Q: How can a small helical binder grip a surface where greasy side chains sit beside a cluster of acids? The target is an NlpC/P60 domain-containing protein from Vibrionaceae, and the binder has 83 residues.

Target: MTGCESPTSAENRPDHSSYHETNRPTTLAPSGSDLDTSKSLALFAYFEEWEGTPYRYGGASKRGIDCSAFTQQAFLAVYEHSLPRTTRQQIKTGDKISLATADHGDLIFFKTGSTRYHVGIYIGEKQFMHASSSKGVTISRVDNPYWSARVIDVRRYPLQ

Starting binder: DDDDSDDDRIELIRRIVDLLIDLLERLIDSVDPEDRREYKRRLNFYKDYAEEIDDARDLVKLLRIIFKGIQKVLRAMARRRRQ

This is the structural model for those sequences.
């Protein structure tokens, strides 16, 4: 399945409105709303409290945390959204979307071994937050050759 | 009017945020080049948030985040001196 066949309908875009072509908002911070910006900032604040926490398989504390525990705890604290505990469970939740349309707060899933999965939180600009097995809680780039070759799924959630 | 007092508070916090962003930008030049790129990306996030936020609570939150970012750069600089 090659995905990305949804029509990008022009009907959702009021082409005939005005001819102001300033402000093609693109991604970086959330689009427009103070609530969207507030949640994006809250995620960054959460990340700053955890950055550098070492990776530990099965871990869920400042002594060590794994990738799905980090996403689970962040989603609960920042978005009040419950995710299941494991990466394998998380990949079955949310709405599947393409990487090309990933946006702030989407989960990105990677296959890092024949039976090993990894997960992070996309934050725009081809970056994601995660508990890295080598670096602990950090920000990495999706377009890094290691990560880009391993993307298998992207999931969107109704976030508050 | 109470709204004028809140606007003054927001403007003060913006000035502090701008000063901390300027400080962080100068400090980033003193870290290892491979780390510098990552810190610059974070600095760009802070700049974008500073432009879009118009609420005092969120500006204070951003201020705290930037201050922690400065602390991390200072720690990285201290480790470099020991080498």
């Amino acid at each position: 399945m090659t995905g990305c066949e949804s029509p990008t309908s022009a009907e959702n875009r009021p082409d005939h409105s005005s001819y102001h072509e300033t402000n093609r908002p693109t991604t970086l911070a959330p689009s427009g709303s103070d609530l969207d910006t507030s949640k994006s900032l809250a995620l960054f604040a959460y990340f700053e409290e955890w950055e550098g926490t070492p990776y530990r398989y099965g871990g869920a504390s400042k002594r060590g945390i794994d990738c799905s525990a980090f996403t689970q705890q962040a989603f609960l604290a920042v978005y009040e959204h419950s995710l299941p505990r494991t990466t394998r469970q998380q990949i079955k939740t949310g709405d599947k979307i393409s990487l090309a349309t990933a946006d702030h707060g989407d989960l990105i899933f990677f296959k890092t071994g024949s039976t090993r999965y990894h997960v992070g939180i996309y934050i725009g600009e081809k970056q994601f937050m995660h508990a890295s097995s080598s670096k602990g809680v950090t920000i990495s780039r999706v377009d890094n050759p290691y990560w880009s070759a391993r993307v298998i799924d992207v999931r969107r959630y109704p976030l508050q | 009017d109470d709204d004028d007092s809140d606007d003054d508070r927001i403007e003060l916090i913006r000035r502090i945020v701008d000063l901390l962003i300027d400080l962080l930008e100068r400090l980033i030049d003193s870290v290892d080049p491979e780390d510098r790129r990552e810190y610059k990306r974070r600095l760009n996030f802070y700049k974008d948030y500073a432009e879009e936020i118009d609420d005092a609570r969120d500006l204070v939150k951003l201020l705290r985040i930037i201050f922690k970012g400065i602390q991390k750069v200072l720690r990285a600089m201290a480790r470099r001196r020991r080498q």

A: It has to bury the greasy patch while accommodating the charges. Every structure and outcome here is computed, with no experimental support. Each mutant carries swaps in the binder and is compared with the baseline, the best design so far.

Q: Ile65, in the binder's third helix, rests on target Leu41, Phe44, Ala45 and Glu48. Does p.Ile65Leu improve complementarity?

A: No, predicted binding worsens, and no reliable pose emerges. Leucine is equally greasy but branches farther out, so shape probably matters.

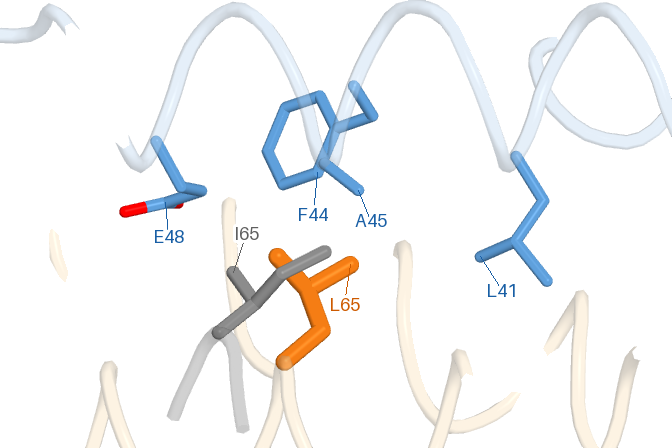
The p.Ile65Leu swap near target Leu41, Phe44, Ala45 and Glu48, with the old side chain gray, the new orange and target residues blue. The close-ups each come from a single predicted structure, whose polar contacts are dashed; the text counts only contacts that most of the models share.

Q: Tyr49, in the second helix, hydrogen-bonds to target Ser40 and lies against it, Leu41 and Phe44. Would you keep p.Tyr49Arg?

A: Drop it; modelled binding suffers and the placement becomes uncertain. A flexible, charged chain likely substitutes poorly for a hydroxyl-bearing ring.

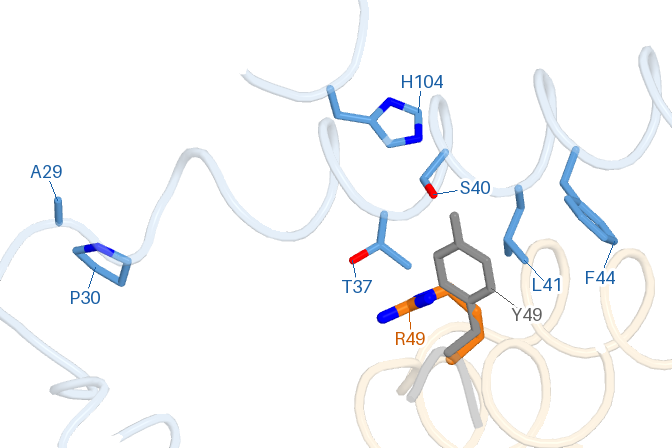
The p.Tyr49Arg swap near target Ser40, Leu41 and Phe44.

Q: Asp48, in the same helix, has no lasting target contact. Is p.Asp48Ala a gain, a loss or neutral?

A: Neutral, by prediction. The pose shifts and alanine meets target Pro25, apparently without benefit, so the baseline stands.

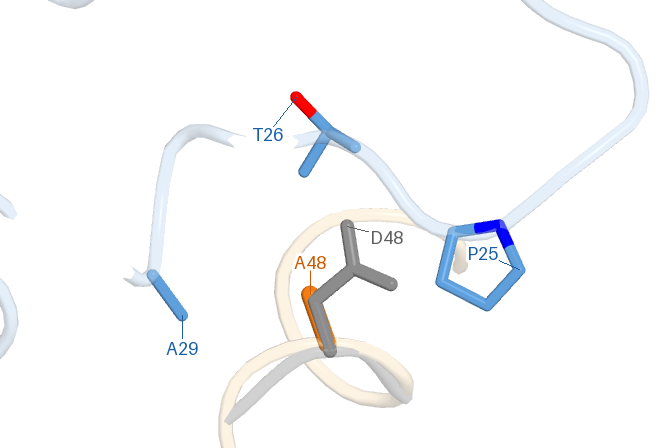
The p.Asp48Ala swap near target Pro25, Thr26 and Ala29, with the old binder laid onto the new pose.

Q: Gly69, in the third helix, also lacks a steady partner. Does p.Gly69Gln improve the fit?

A: Yes, predicted binding improves, and this becomes the baseline. Glutamine grazes target Glu48 and Glu51, while binder Phe45 gains contact with target Glu125. Glutamine may steady the helix better than glycine while offering the acids a polar neighbor.

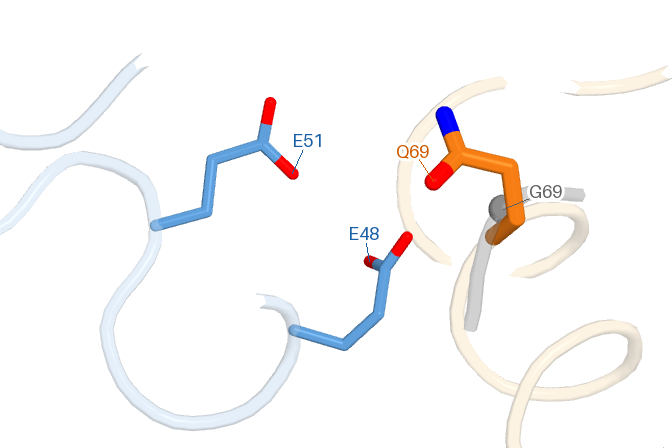
The p.Gly69Gln swap near target Glu48 and Glu51.

Q: Arg42, in the second helix, leans on target Phe47 and forms salt bridges with Glu48 and Glu51. Keep or drop p.Arg42Ile?

A: Drop it; computed binding falls sharply, leaving no trustworthy pose. Isoleucine can pack, but it cannot pair with acids, which probably explains the loss.

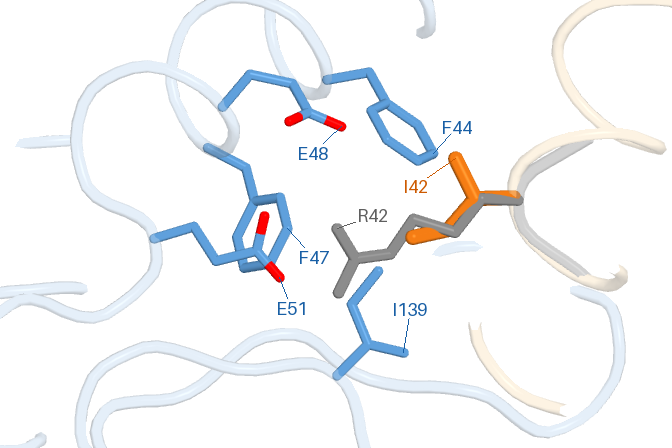
The p.Arg42Ile swap, laid onto the earlier pose, near target Phe47, Glu48 and Glu51.

Q: How would you label p.Arg42Gln together with p.Asp54Ser? They replace that same bridging arginine and a loop aspartate with no steady contact.

A: A large predicted loss, with no dependable pose. The missing positive charge is a plausible cause, but this mutant cannot separate the swaps.

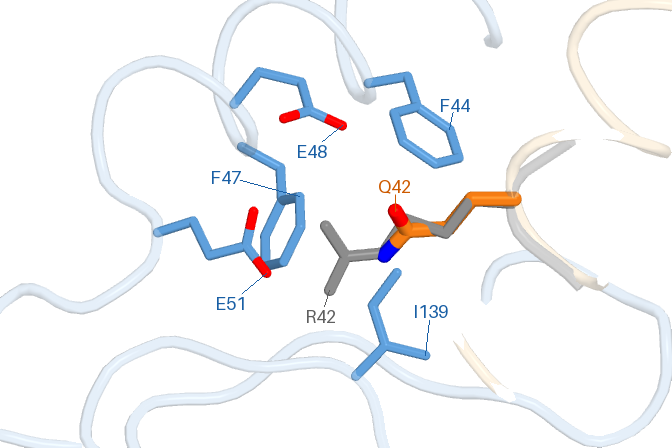
The p.Arg42Gln swap, laid onto the earlier pose, near target Phe47, Glu48 and Glu51.

Q: Lys72, in the third helix, also pairs with target Glu48 and Glu51. Does p.Lys72His suit them better?

A: No, modelled binding is far worse, and the pose is unresolved. Histidine is shorter and mostly uncharged at neutral pH, so it probably cannot sustain those salt bridges.

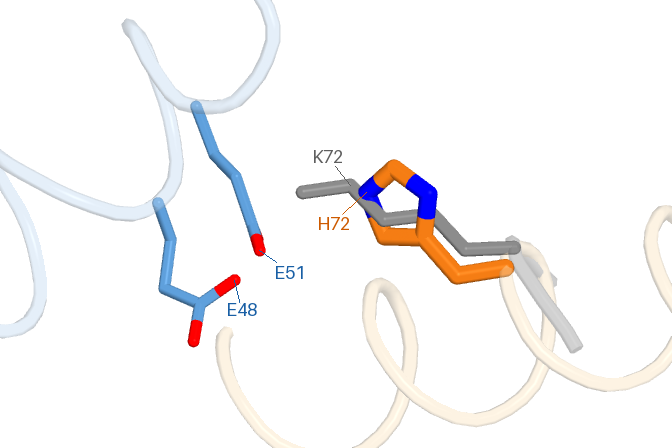
The p.Lys72His swap, laid onto the earlier pose, near target Glu48 and Glu51.

Q: Glu38, in the second helix, sits near the like charge of target Glu51. Would you keep p.Glu38Pro?

A: Drop it; predicted binding suffers badly, with no convincing placement. Proline removes the repulsion but lacks a backbone NH, and may distort the helix carrying binder Arg42.

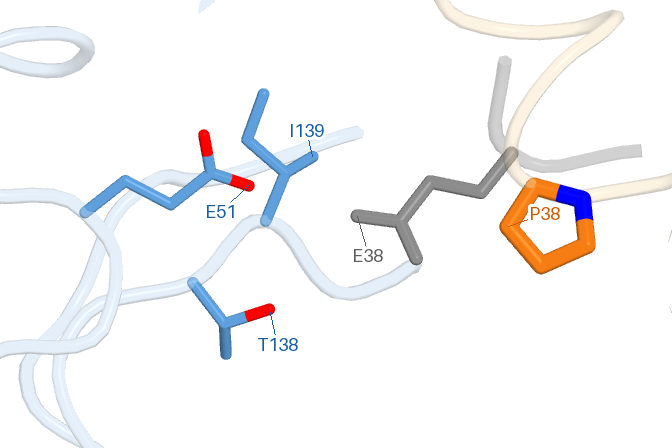
The p.Glu38Pro swap near target Glu51, Thr138 and Ile139.

Q: Asp58, in the third helix, hydrogen-bonds to target Ser38 and touches Leu41. Gain, loss or neutral for p.Asp58Glu?

A: A large computed loss, without a reliable pose. The charge is unchanged, so the extra methylene probably pushes the carboxylate beyond its hydrogen-bonding position.

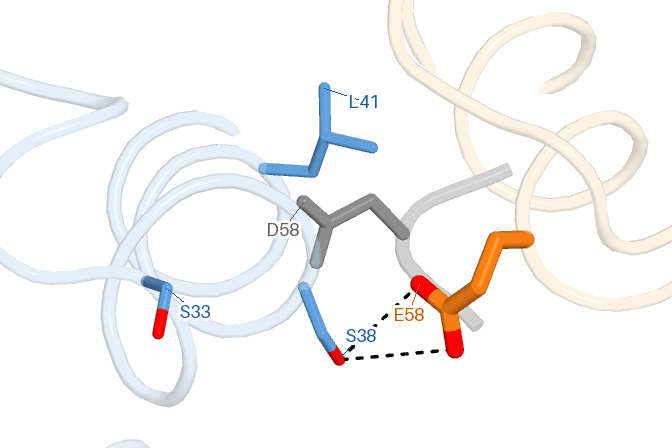
The p.Asp58Glu swap near target Ser38 and Leu41.

Q: Back to Arg42, which contacts target Phe47, Glu48 and Glu51. Does p.Arg42Gly improve complementarity?

A: No, predicted binding worsens greatly, and the binder finds no clear position. Glycine presumably gives up both packing and charge pairing, and may loosen the helix.

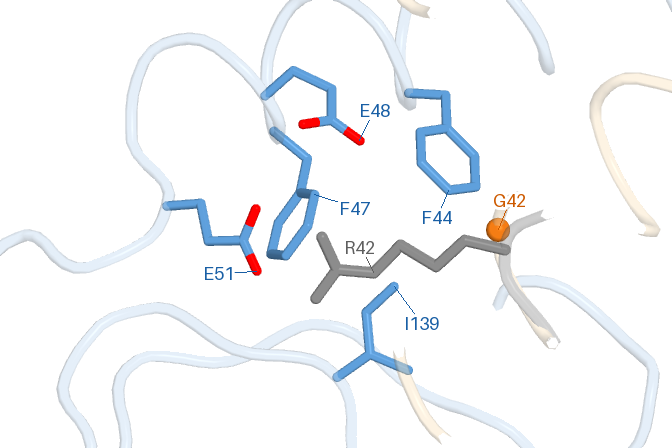
The p.Arg42Gly swap, laid onto the earlier pose, near target Phe47, Glu48 and Glu51.

Q: In this baseline, Ile65 rests on target Leu41 and Ala45. Keep or drop p.Ile65Thr?

A: Drop it; modelled binding is much poorer and the pose uncertain. Threonine retains the branching but is smaller and polar. Taken with leucine, this suggests the spot needs both isoleucine's shape and its greasiness.

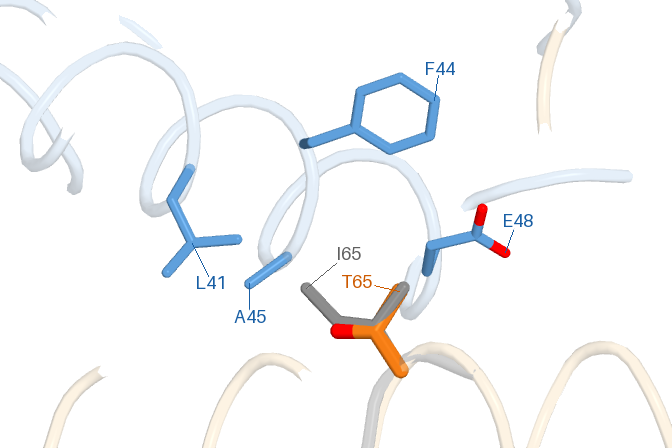
The p.Ile65Thr swap near target Leu41, Phe44, Ala45 and Glu48.

Q: Loop residue Asp54 has no steady partner. What label does p.Asp54Glu earn?

A: A predicted loss. Glutamate finds no partner either. Binder Phe45 picks up target Leu28, while binder Glu52 loses its hydrogen bond to target Thr37. The effect may be indirect; the contacts leave the cause unclear.

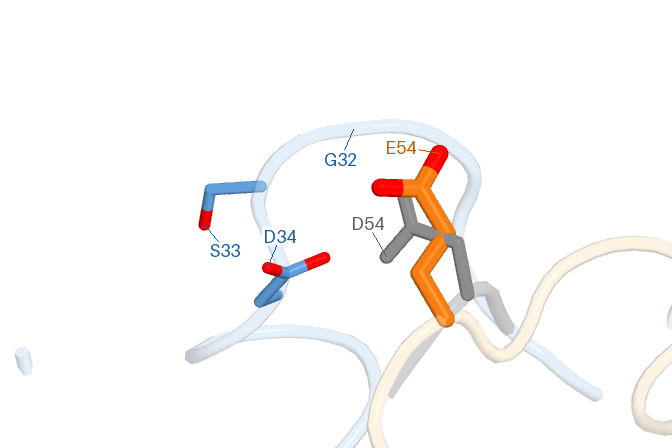
The p.Asp54Glu swap near target Gly32, Ser33 and Asp34.

Q: Lys61, in the third helix, lies against target Leu41 and Ala45. Does p.Lys61Thr fit better?

A: Yes, computed binding improves, and it joins p.Gly69Gln in the baseline. Threonine retains only the Leu41 contact. A compact, uncharged side chain may suit this greasy spot better.

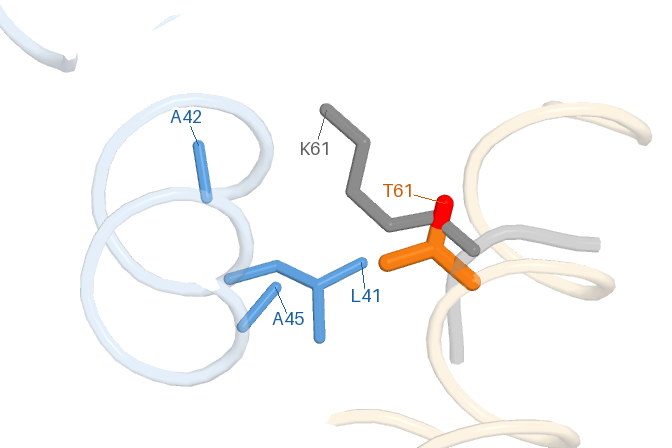
The p.Lys61Thr swap near target Leu41, Ala42 and Ala45.

Q: Tyr46, in the second helix, rests on target Phe44, and loop residue Ile53 just brushes target Thr37 and Leu41. Would you keep p.Tyr46Phe with p.Ile53Leu?

A: Keep both; predicted binding improves greatly, giving a new baseline. Binder Phe46 stays on target Phe44, and binder Leu53 and Glu52 settle against target Thr37. Meanwhile binder Phe45 and Tyr49 lose contact with target Phe44, and Phe45 also leaves target Gln127. Snugger loop packing or shedding a hydroxyl could help, but neither swap can be credited alone.

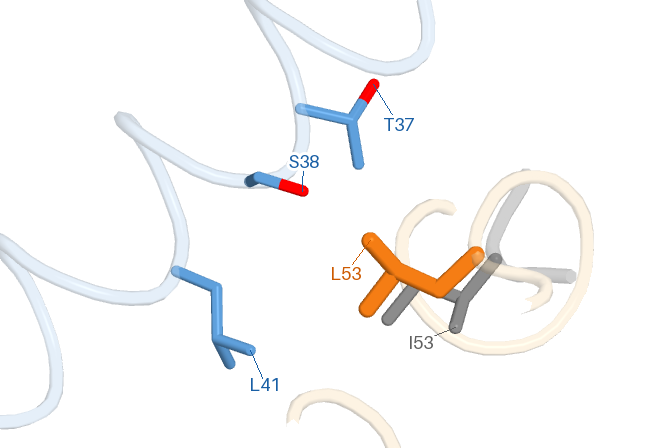
The p.Ile53Leu swap near target Thr37, Ser38 and Leu41.

Q: Arg41, in the second helix, touches target Gln127 and the like-charged Arg141. Gain, loss or neutral for p.Arg41Gly?

A: Neutral in the model, so the baseline stays. Glycine scarcely reaches Gln127, but binder Arg37 now meets target Arg141 and forms a salt bridge with target Asp143, perhaps compensating.

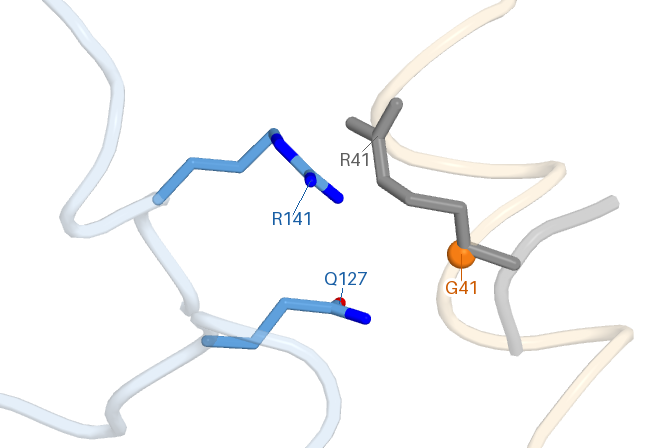
The p.Arg41Gly swap near target Gln127 and Arg141.

Q: Glu38 remains near target Glu51. Tyr49 contacts target Thr37, Ser40 and Leu41, hydrogen-bonding to Ser40's side chain and backbone. Does p.Glu38Leu with p.Tyr49Phe improve complementarity?

A: No, predicted binding worsens. Leucine has no steady partner. Phenylalanine keeps the packing and, like binder Phe45, gains target Phe44, but the Ser40 hydrogen bonds vanish. Their loss may outweigh the added packing, though either swap could be responsible.

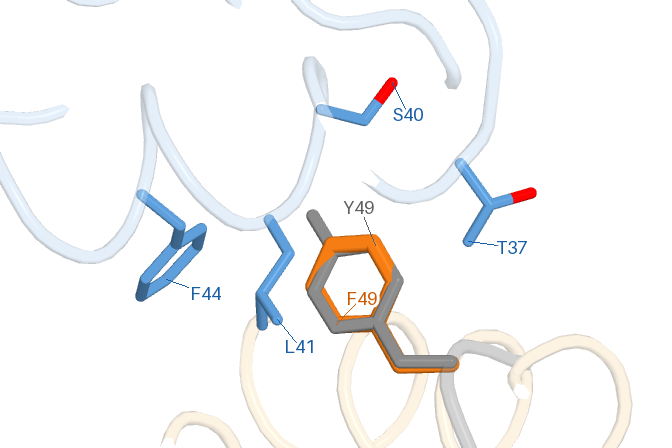
The p.Tyr49Phe swap near target Thr37, Ser40, Leu41 and Phe44.

Q: Arg42 now lies on target Phe44 and Phe47 while bridging Glu48 and Glu51. Keep or drop p.Arg42Gln alone?

A: Drop it; computed binding suffers severely. Glutamine only skims target Gln127 and Ile139, binder Phe45 gains target Gly124, and binder Glu38 is no longer near target Glu51. As with isoleucine and glycine, losing the long, positive side chain seems decisive.

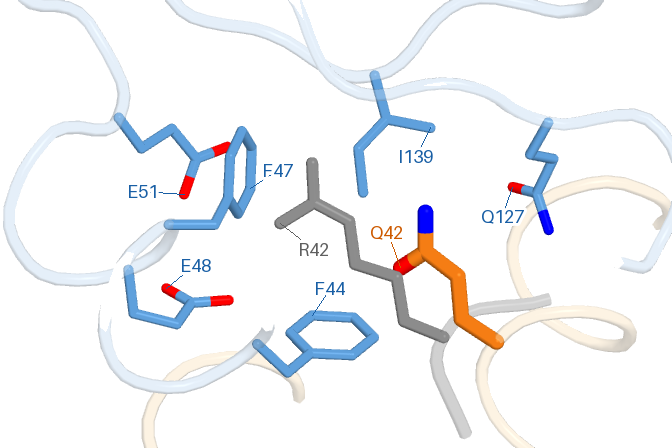
The p.Arg42Gln swap near target Phe47, Glu48, Glu51, Gln127 and Ile139.

Q: Which design comes out best overall?

A: The one carrying p.Tyr46Phe, p.Ile53Leu, p.Lys61Thr and p.Gly69Gln. Its predicted binding is far better than the starting binder's, and its interface is confidently modelled.

Final binder: DDDDSDDDRIELIRRIVDLLIDLLERLIDSVDPEDRREYKRRLNFFKDYAEELDDARDLVTLLRIIFKQIQKVLRAMARRRRQ

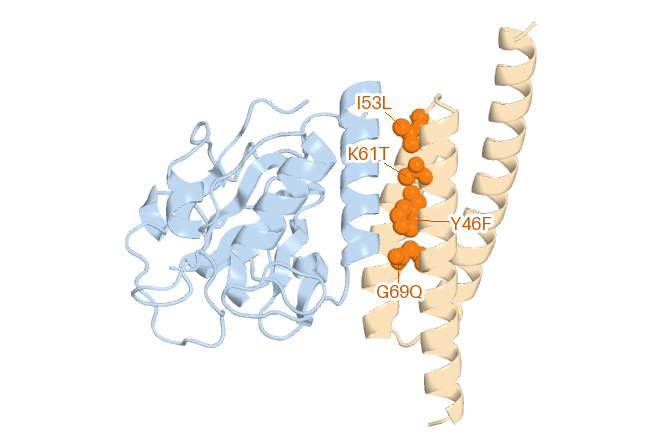
The final complex, with the target pale blue, the binder pale orange and side chains that differ from the start as orange spheres.

Q: What does this target want from a binder?

A: The predictions favor long, positive side chains at binder positions 42 and 72, facing target Glu48 and Glu51. Binder Lys68 pairs with target Glu49, and Gln69 hydrogen-bonds to target Glu48 in the final model.

Over target Leu41, Phe44 and Ala45, they favor closely fitted packing from binder Ile65 and a compact Thr61. Binder Phe46 and Leu53 are favored as a pair, meeting target Phe44 and Thr37. Target Ser40 and Ser38 appear to want precisely placed hydrogen bonds from binder Tyr49 and Asp58.

Binder positions 41 and 48 tolerate the smaller residues tried. The predictions argue against neutralizing 42 or 72, putting proline at 38, lengthening the aspartates at 54 or 58, and assuming that a similar side chain can replace Ile65.